# An antibody Fv against the strands of a YabP/YqfC sporulation protein

This site on the Brevibacillus YabP/YqfC family sporulation protein posed a problem of mixed chemistry. Its strands placed leucines, isoleucines and valines beside lysines and asparagines, so a binder had to cover nonpolar surface without burying polar groups unpaired. Nothing was assayed: all structures and effects on binding were computed predictions.

Target sequence: MSNKHELIMVNRNKVQVSGVKDIVSLDDTSITLETTNGFLEVSGEKLKVTNLNLETGEVSIIGEVVEIKYLT

Starting Fv: VH: EVQLQQSGPELVKPGASVKISCKASGYTSTIYYMNWVKQSHGKSLEWIGDILAYFGKTSYNQKFKARATLTVDKSSSTAYMELRSLTSEDSAVYYCVKTTNDGFFGDIMDVWGTGTTVTVSS VL: DIVMTQSPASLAVSLGQRATISCRASKSVTEYDENTLHWYQQKPGQPPKLLIYLASNLHSGVPVRFSGSGSGTDFTLNIHPVEEEDVATYYCQHSYDDTRTFGSGTKLEIK

Modelled complex:
């Protein structure tokens, strides 16, 4: 298992995140993830987590992404 | 490898409620969304709603939203669907269905439960 | 909102021939560049079983004689060659915009 944190976004509507330790919060406009490299906020509309595997540290998100921000 | 075992058949009276269980075994690391689907005799399949077991977040087909409640007991890996105010039109087979994990589109229903027959008698 | 129309309602095909089942959506079911249309097989007395997801992807363990095609509003399931074990009802289903609607089904029989 890799401790690497990677973020891949395709067309602002598909986001793959690795190095995820936990999902802190989840709603249609904001998803906050705890990662090995800090807390990550994905903001937008119609957001949905489509894959969640905390053993591998992988999360997939679809929706209309507006902002991706690391929270200190 | 995941298997979904549902509770046995139910015979109920109009106006009553039913609560159907769906137990997951052969566990993968993630239960993404548990869906519930109705199949009436002589009719197609109808999606009732889903629940994200990790957070208990639910979505419902508007047709069922007033009468259906989806819950999950994570300690027993068991999902529940309660349907209230039953009428004869609710007589059907009810399935729980787990979505697949395929990366970007994990809302594809791939593992179906054994089905629970509900009969609403007069 | 989206009406799923399957045709034909029933189909009788000789062993070894091709079965073609059509599914039409009343509006496009393309979401985020994916055709959110799926196919299921239901044999008598059994739950439905996923065959094809996202219009053309064969689900694990499904024989290659099943194939799906189409985009937007028009989709096709093909079975070639048809075998006795394929006697079943086939359903299309979209998952567009967080809603899910099934077609009315196509019953396949061997003639």
């Amino acid at each position: 298992m890799s401790n690497k944190h990677e973020l891949i976004m395709v067309n602002r509507n598909k986001v793959q995140v690795s190095g995820v330790k936990d999902i802190v919060s989840l709603d249609d406009t904001s998803i906050t993830l705890e990662t090995t490299n800090g807390f990550l906020e994905v903001s937008g509309e119609k957001l949905k987590v489509t894959n969640l595997n905390l053993e591998t540290g992988e999360v997939s998100i679809i929706g209309e992404v507006v902002e991706i921000k690391y929270l200190t | 490898e995941v298997q979904l075992q549902q509770s046995g058949p139910e015979l109920v009276k109009p106006g009553a409620s039913v609560k159907i269980s769906c137990k997951a075994s052969g566990y993968t690391s993630t239960i993404y969304y548990m869906n519930w689907v109705k199949q009436s005799h002589g009719k197609s399949l109808e999606w009732i709603g889903d629940i994200l077991a990790y957070f208990g977040k639910t979505s419902y087909n508007q047709k069922f939203k007033a009468r259906a409640t989806l819950t999950v007991d994570k300690s027993s890996s068991t999902a529940y669907m309660e349907l209230r105010s039953l009428t004869s039109e609710d007589s059907a087979v009810y399935y729980c269905v787990k979505t697949t994990n395929d990366g970007f589109f994990g809302d594809i229903m791939d593992v179906w439960g054994t089905g629970t027959t509900v009969t609403v008698s007069s | 909102d989206i009406v799923m129309t399957q045709s034909p309602a029933s189909l009788a095909v000789s062993l070894g021939q091709r079965a073609t089942i059509s599914c039409r959506a009343s509006k496009s079911v393309t979401e985020y560049d994916e055709n959110t249309l799926h196919w299921y097989q239901q044999k008598p007395g059994q739950p439905p079983k996923l065959l094809i997801y996202l219009a053309s992807n064969l689900h694990s363990g499904v024989p290659v004689r099943f194939s799906g095609s189409g985009s937007g509003t028009d989709f096709t399931l093909n079975i070639h060659p048809v075998e006795e074990e394929d006697v079943a009802t086939y359903y299309c289903q979209h998952s567009y915009d967080d809603t899910r609607t099934f077609g009315s089904g196509t019953k396949l029989e061997i003639k």

H: and L: mark the binder's heavy and light chains, each numbered sequentially. Residues without a prefix belong to the target.

## The CDR3 loops and CDR-L1

Carrying N to H at position H:101 and Y to K at position L:32, the first variant was predicted to be a far weaker binder than the start. H:N101 had hydrogen-bonded to N51, while L:Y32 had lain against N13, I62 and G63. The variant could not be placed reliably, leaving the cause unclear.

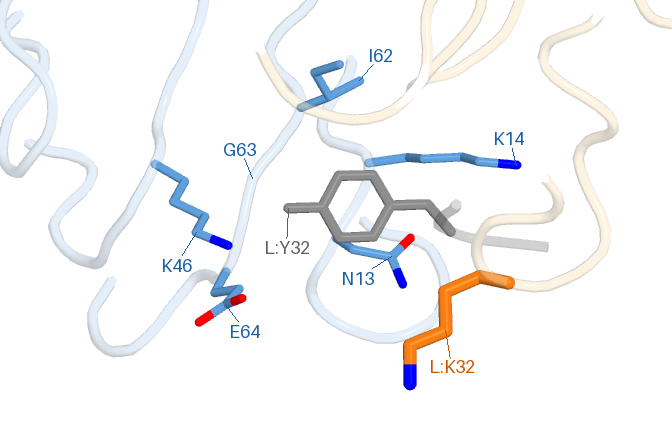
Y to K at L:32 is overlaid on the earlier pose near N13, K14 and I62, with the old side chain gray, the new one orange and target residues blue. Each close-up shows one of several predicted models, with close polar atoms joined by dashes; the text goes by what most predictions agree on, which may be fewer bonds.

Bearing N to G at position H:101 and D to G at position L:98, the binder bound more strongly in the model and became the current lead. It gave up the asparagine's hydrogen bond to N51 and the aspartate's salt bridge to K48. These losses did not explain the gain, though glycine may have eased the loops' fit.

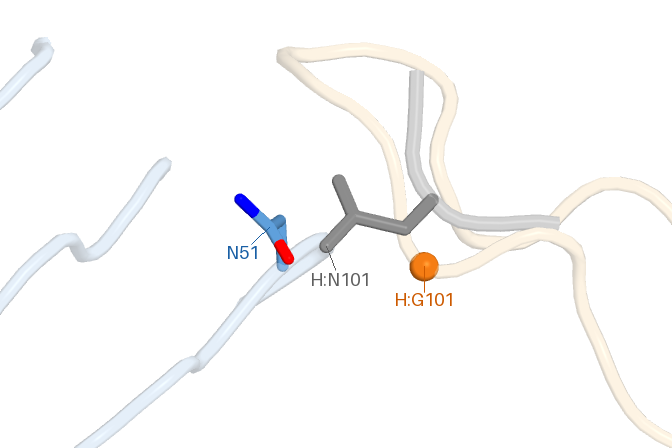
N to G at H:101 is shown beside N51.

## CDR-H1 and CDR-H2 along the strands

With Y to F at position H:33 and D to E at position H:50, the binder was expected to bind better, and both were carried forward. H:33 lost its hydrogen bond to the V49 backbone and shifted its packing from K48 to V49; H:E50 made no lasting contact. H:Y32 gained contacts with L52, N53 and the L54 backbone, perhaps outweighing losses that included the H:K57 salt bridge to D28.

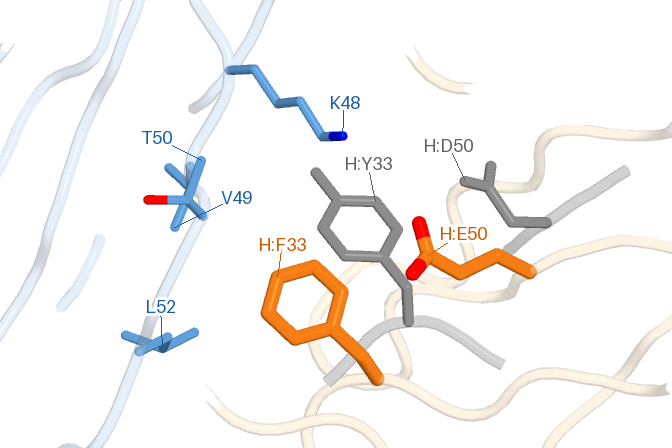
Y to F at H:33 and D to E at H:50 are shown near K48 and V49.

What F to W at position H:55 and F to I at position H:105 produced was weaker predicted binding. The tryptophan kept I23 but lost S25 and L26. The isoleucine only grazed T50 and I62, where phenylalanine had packed against K14 and I62. Shape seemed to matter as well as hydrophobicity.

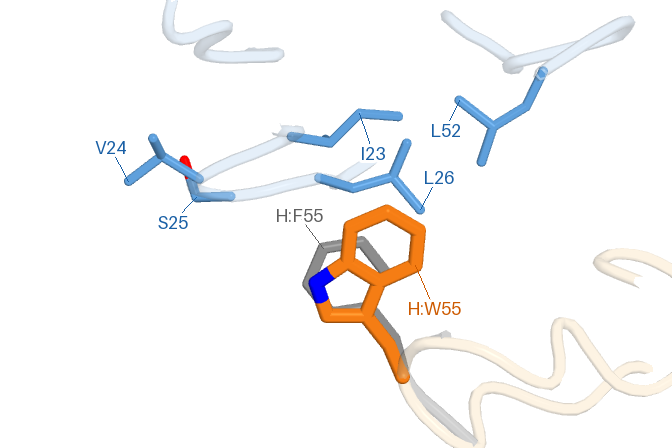
F to W at H:55 is shown with I23, S25 and L26.

Carrying the reversions F to Y at position H:33 and G to D at position L:98, the binder was modelled as weaker than the current lead. The V49 hydrogen bond and K48 salt bridge returned, but H:Y32 lost its hold on L52, N53 and L54. The restored polar bonds apparently did not repay that loss.

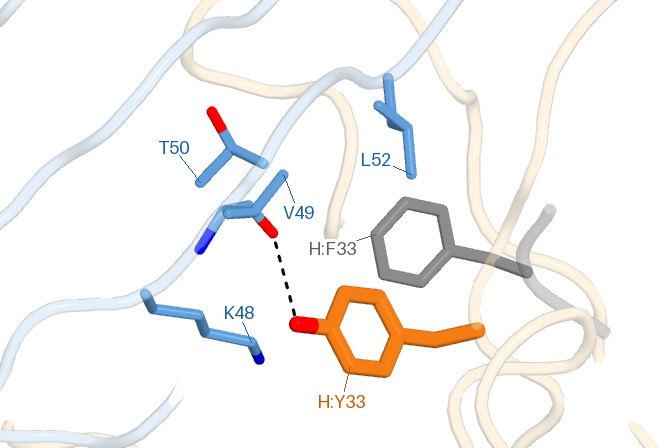
F to Y at H:33 is shown near K48 and V49.

## CDR-L1 beside K14

Bearing D to S at position H:102 and D to E at position L:33, the binder was predicted to bind more strongly and became the current lead. L:D33 had only brushed N11 and K14, whereas glutamate hydrogen-bonded to N11 and N13 and formed a salt bridge with K14. Its extra methylene plausibly supplied the reach, though H:S102, which removed a charge and grazed N51, may have contributed.

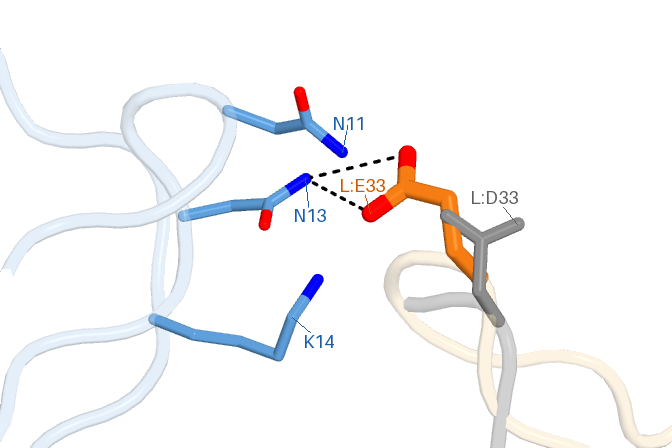
D to E at L:33 is shown with N11, N13 and K14.

## The strand from V49 to L52

With F to E at position H:33 and S to D at position H:102, the binder was expected to bind far worse. Neither acid held a contact: the ring's packing on V49, T50 and N51 vanished, as did that of H:D107 on T50. Carboxylates are costly to strip of water and probably suited this uncharged patch poorly.

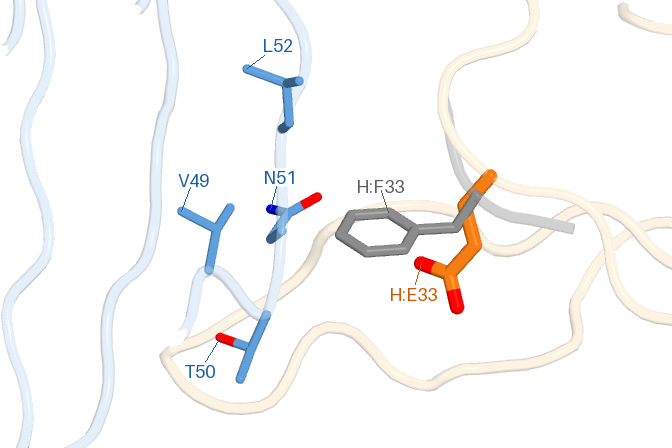
F to E at H:33 is shown with V49, T50 and N51.

What L to I at position H:52 and S to N at position H:102 produced was weaker computed binding. H:52 lost its light contact with target L26 and L52, while H:N102 skimmed N51 as serine had. H:Y54 stopped packing on L52, and L:E33 on N11, suggesting an indirect cost.

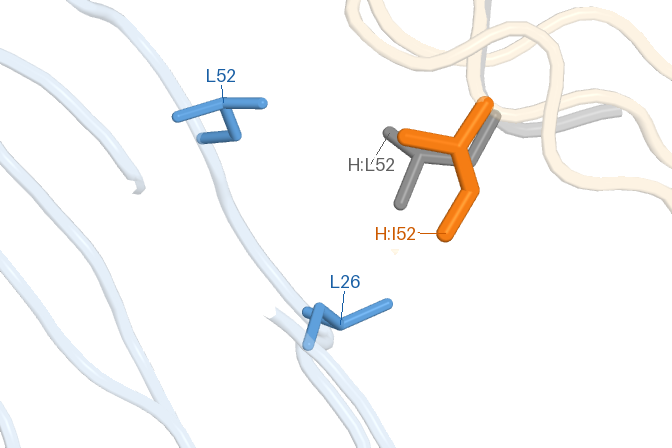
L to I at H:52 is shown near target L26 and L52.

Carrying F to M at position H:33 and S to Q at position H:102, the binder was predicted to be about as strong as the current lead, which was retained. Methionine kept only T50 of the ring's partners, and glutamine still just grazed N51. New contacts, including an H:E50 salt bridge to K48, may have compensated.

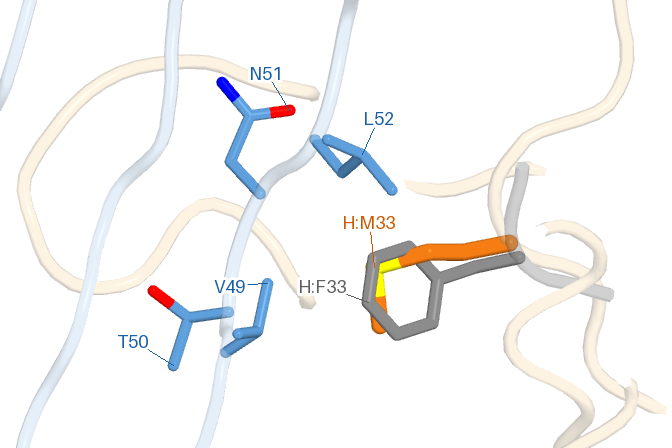
F to M at H:33 is shown with V49, T50 and N51.

Bearing F to T at position H:33 and D to I at position H:107, the binder bound far less strongly in the model. Threonine, probably too short, kept none of the ring's packing. H:I107 still rested on T50 but lacked the aspartate's K48 salt bridge and backbone hydrogen bond to T50.

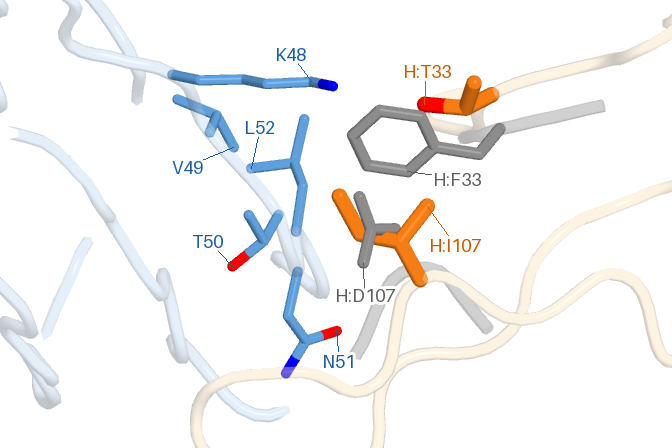
D to I at H:107 and F to T at H:33 are shown along K48 to L52.

## The flanks at N13 and L54

With Y to K at position L:32 and E to D at position L:33, the binder was expected to bind far worse. No dependable pose emerged. The tyrosine had covered N13, I62, G63 and E64, and the glutamate had bonded to N11, N13 and K14, so either substitution might have loosened this flank.

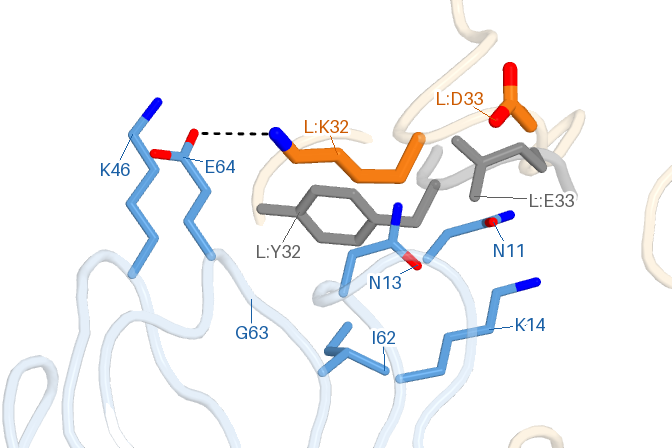
Y to K at L:32 and E to D at L:33 are shown near N11, N13, K14 and I62.

What Y to K at position H:32 and S to R at position H:102 produced was much weaker predicted binding. Lysine still lay against L52 and N53 but lost the hydrogen bond to the L54 backbone. Arginine found no stable partner, and H:F105 left K14, suggesting a disturbed CDR-H3.

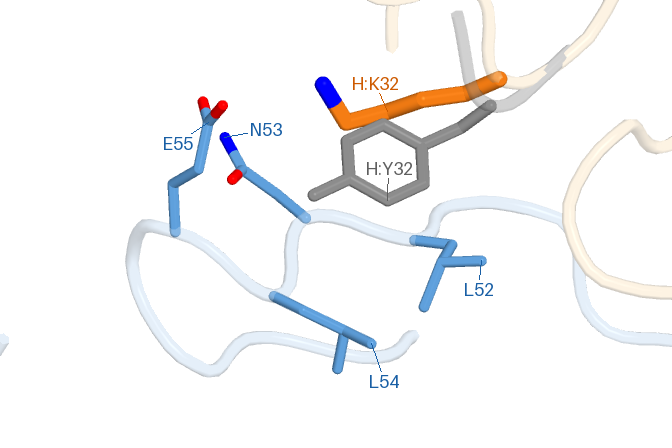
Y to K at H:32 is shown with L52, N53 and L54.

## The tip of CDR-H3

Carrying F to Q at position H:33 and F to L at position H:105, the binder was modelled as far weaker. Glutamine lost the packing on V49, T50 and N51, and leucine kept I62 but not K14. The H:D107 salt bridge also disappeared. New contacts with E55 and V49 elsewhere apparently could not replace the rings.

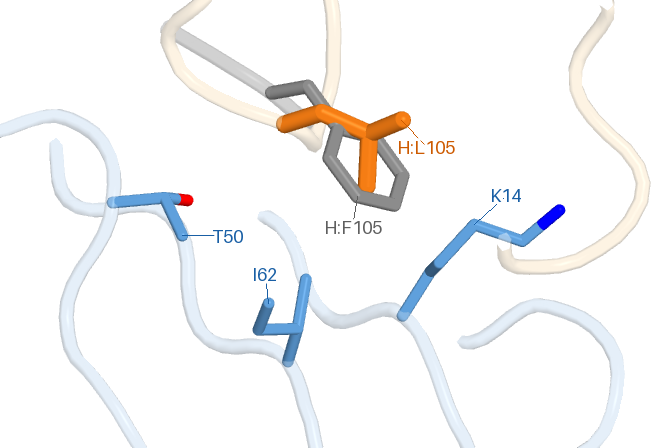
F to L at H:105 is shown with K14, T50 and I62.

Bearing S to Q at position H:102 and F to E at position H:104, the binder was predicted to bind far less strongly. H:F104 had covered V10, K14, V15 and Q16; glutamate packed only on Q16, and its backbone bond moved from T50 to S60. Since H:Q102 had appeared in a neutral variant, the lost ring was the likelier cause.

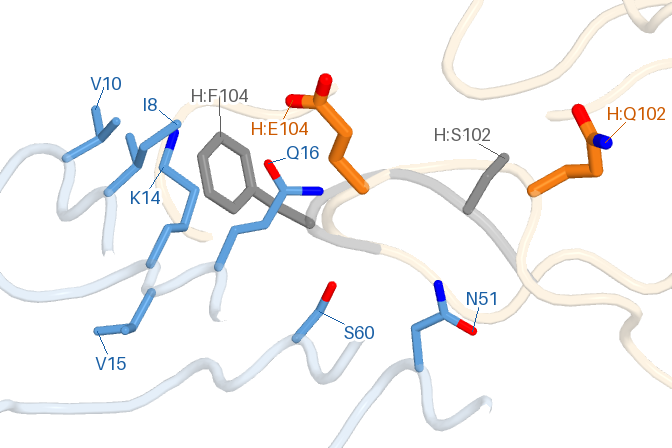
F to E at H:104 and S to Q at H:102 are shown near V10, V15, Q16 and N51.

## The edges at N11 and D22

With E to D at position L:33 and Y to L at position L:96, the binder was expected to bind worse. The shorter acid lost its bonds to N11, N13 and K14, while neither residue at L:96 held the target. This again pointed to reach, although CDR-H3 also lost backbone bonds to T50 and N51.

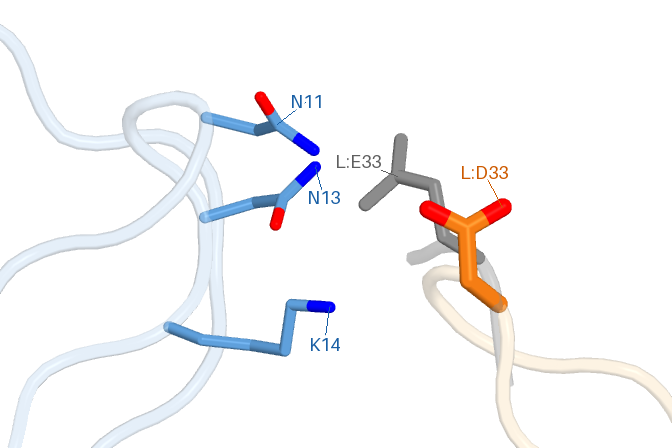
E to D at L:33 is shown with N11, N13 and K14.

What Y to L at position H:54 and E to V at position L:31 produced was weaker computed binding. Leucine kept I23 but lost the tyrosine's packing on target L52 and L54 and, lacking a hydroxyl, its bond to D22. L:31 lost only a glancing contact with I62, so it probably mattered less.

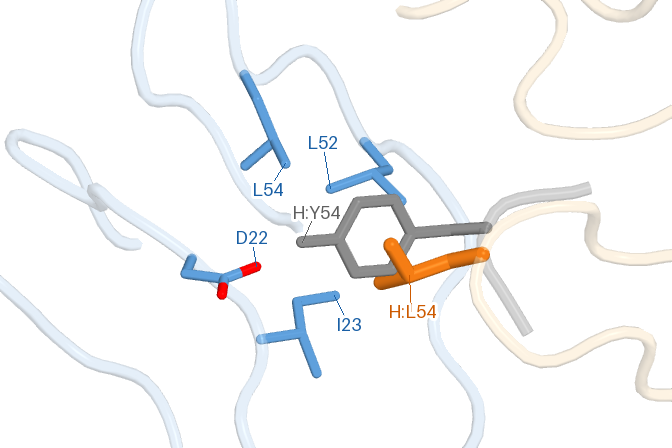
Y to L at H:54 is shown with target D22, I23, L52 and L54.

## The whole interface

The best design, predicted to bind far better than the start, carried H:F33, H:E50, H:G101, H:S102, L:E33 and L:G98.

Final Fv: VH: EVQLQQSGPELVKPGASVKISCKASGYTSTIYFMNWVKQSHGKSLEWIGEILAYFGKTSYNQKFKARATLTVDKSSSTAYMELRSLTSEDSAVYYCVKTTGSGFFGDIMDVWGTGTTVTVSS VL: DIVMTQSPASLAVSLGQRATISCRASKSVTEYEENTLHWYQQKPGQPPKLLIYLASNLHSGVPVRFSGSGSGTDFTLNIHPVEEEDVATYYCQHSYDGTRTFGSGTKLEIK

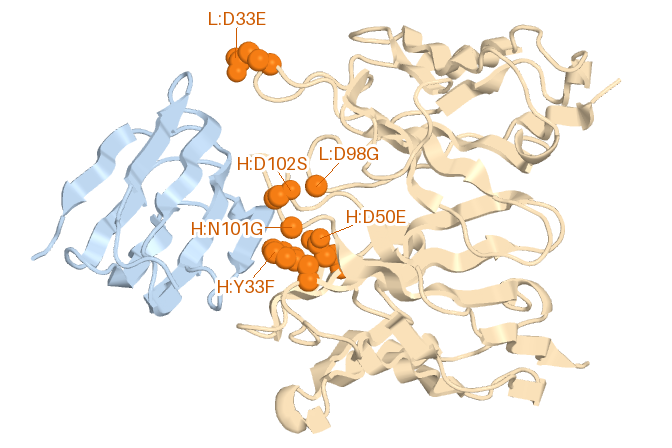
The final complex is shown with the target pale blue, the binder pale orange and side chains changed from the start as orange spheres.

The predictions favored aromatic cover across the strands: H:F33 on V49 to N51, H:F55 on I23, S25 and L26, H:F104 on V10 and K14 to Q16, and H:F105 on K14 and I62. Tyrosines at H:32, H:54 and L:32 combined packing with hydrogen bonds. Acids were favored where they reached a lysine, as L:E33 did K14 and H:D107 did K48, although the design with a salt bridge from L:98 fared worse. Small residues suited H:101 and H:102 beside N51.

Because substitutions came in pairs, these preferences remained inferences. Methionine seemed tolerable at H:33, but the predictions disfavored polar or charged residues there, lysine at H:32 or L:32, a shorter acid at L:33, and replacement of the rings at H:54, H:55, H:104 or H:105.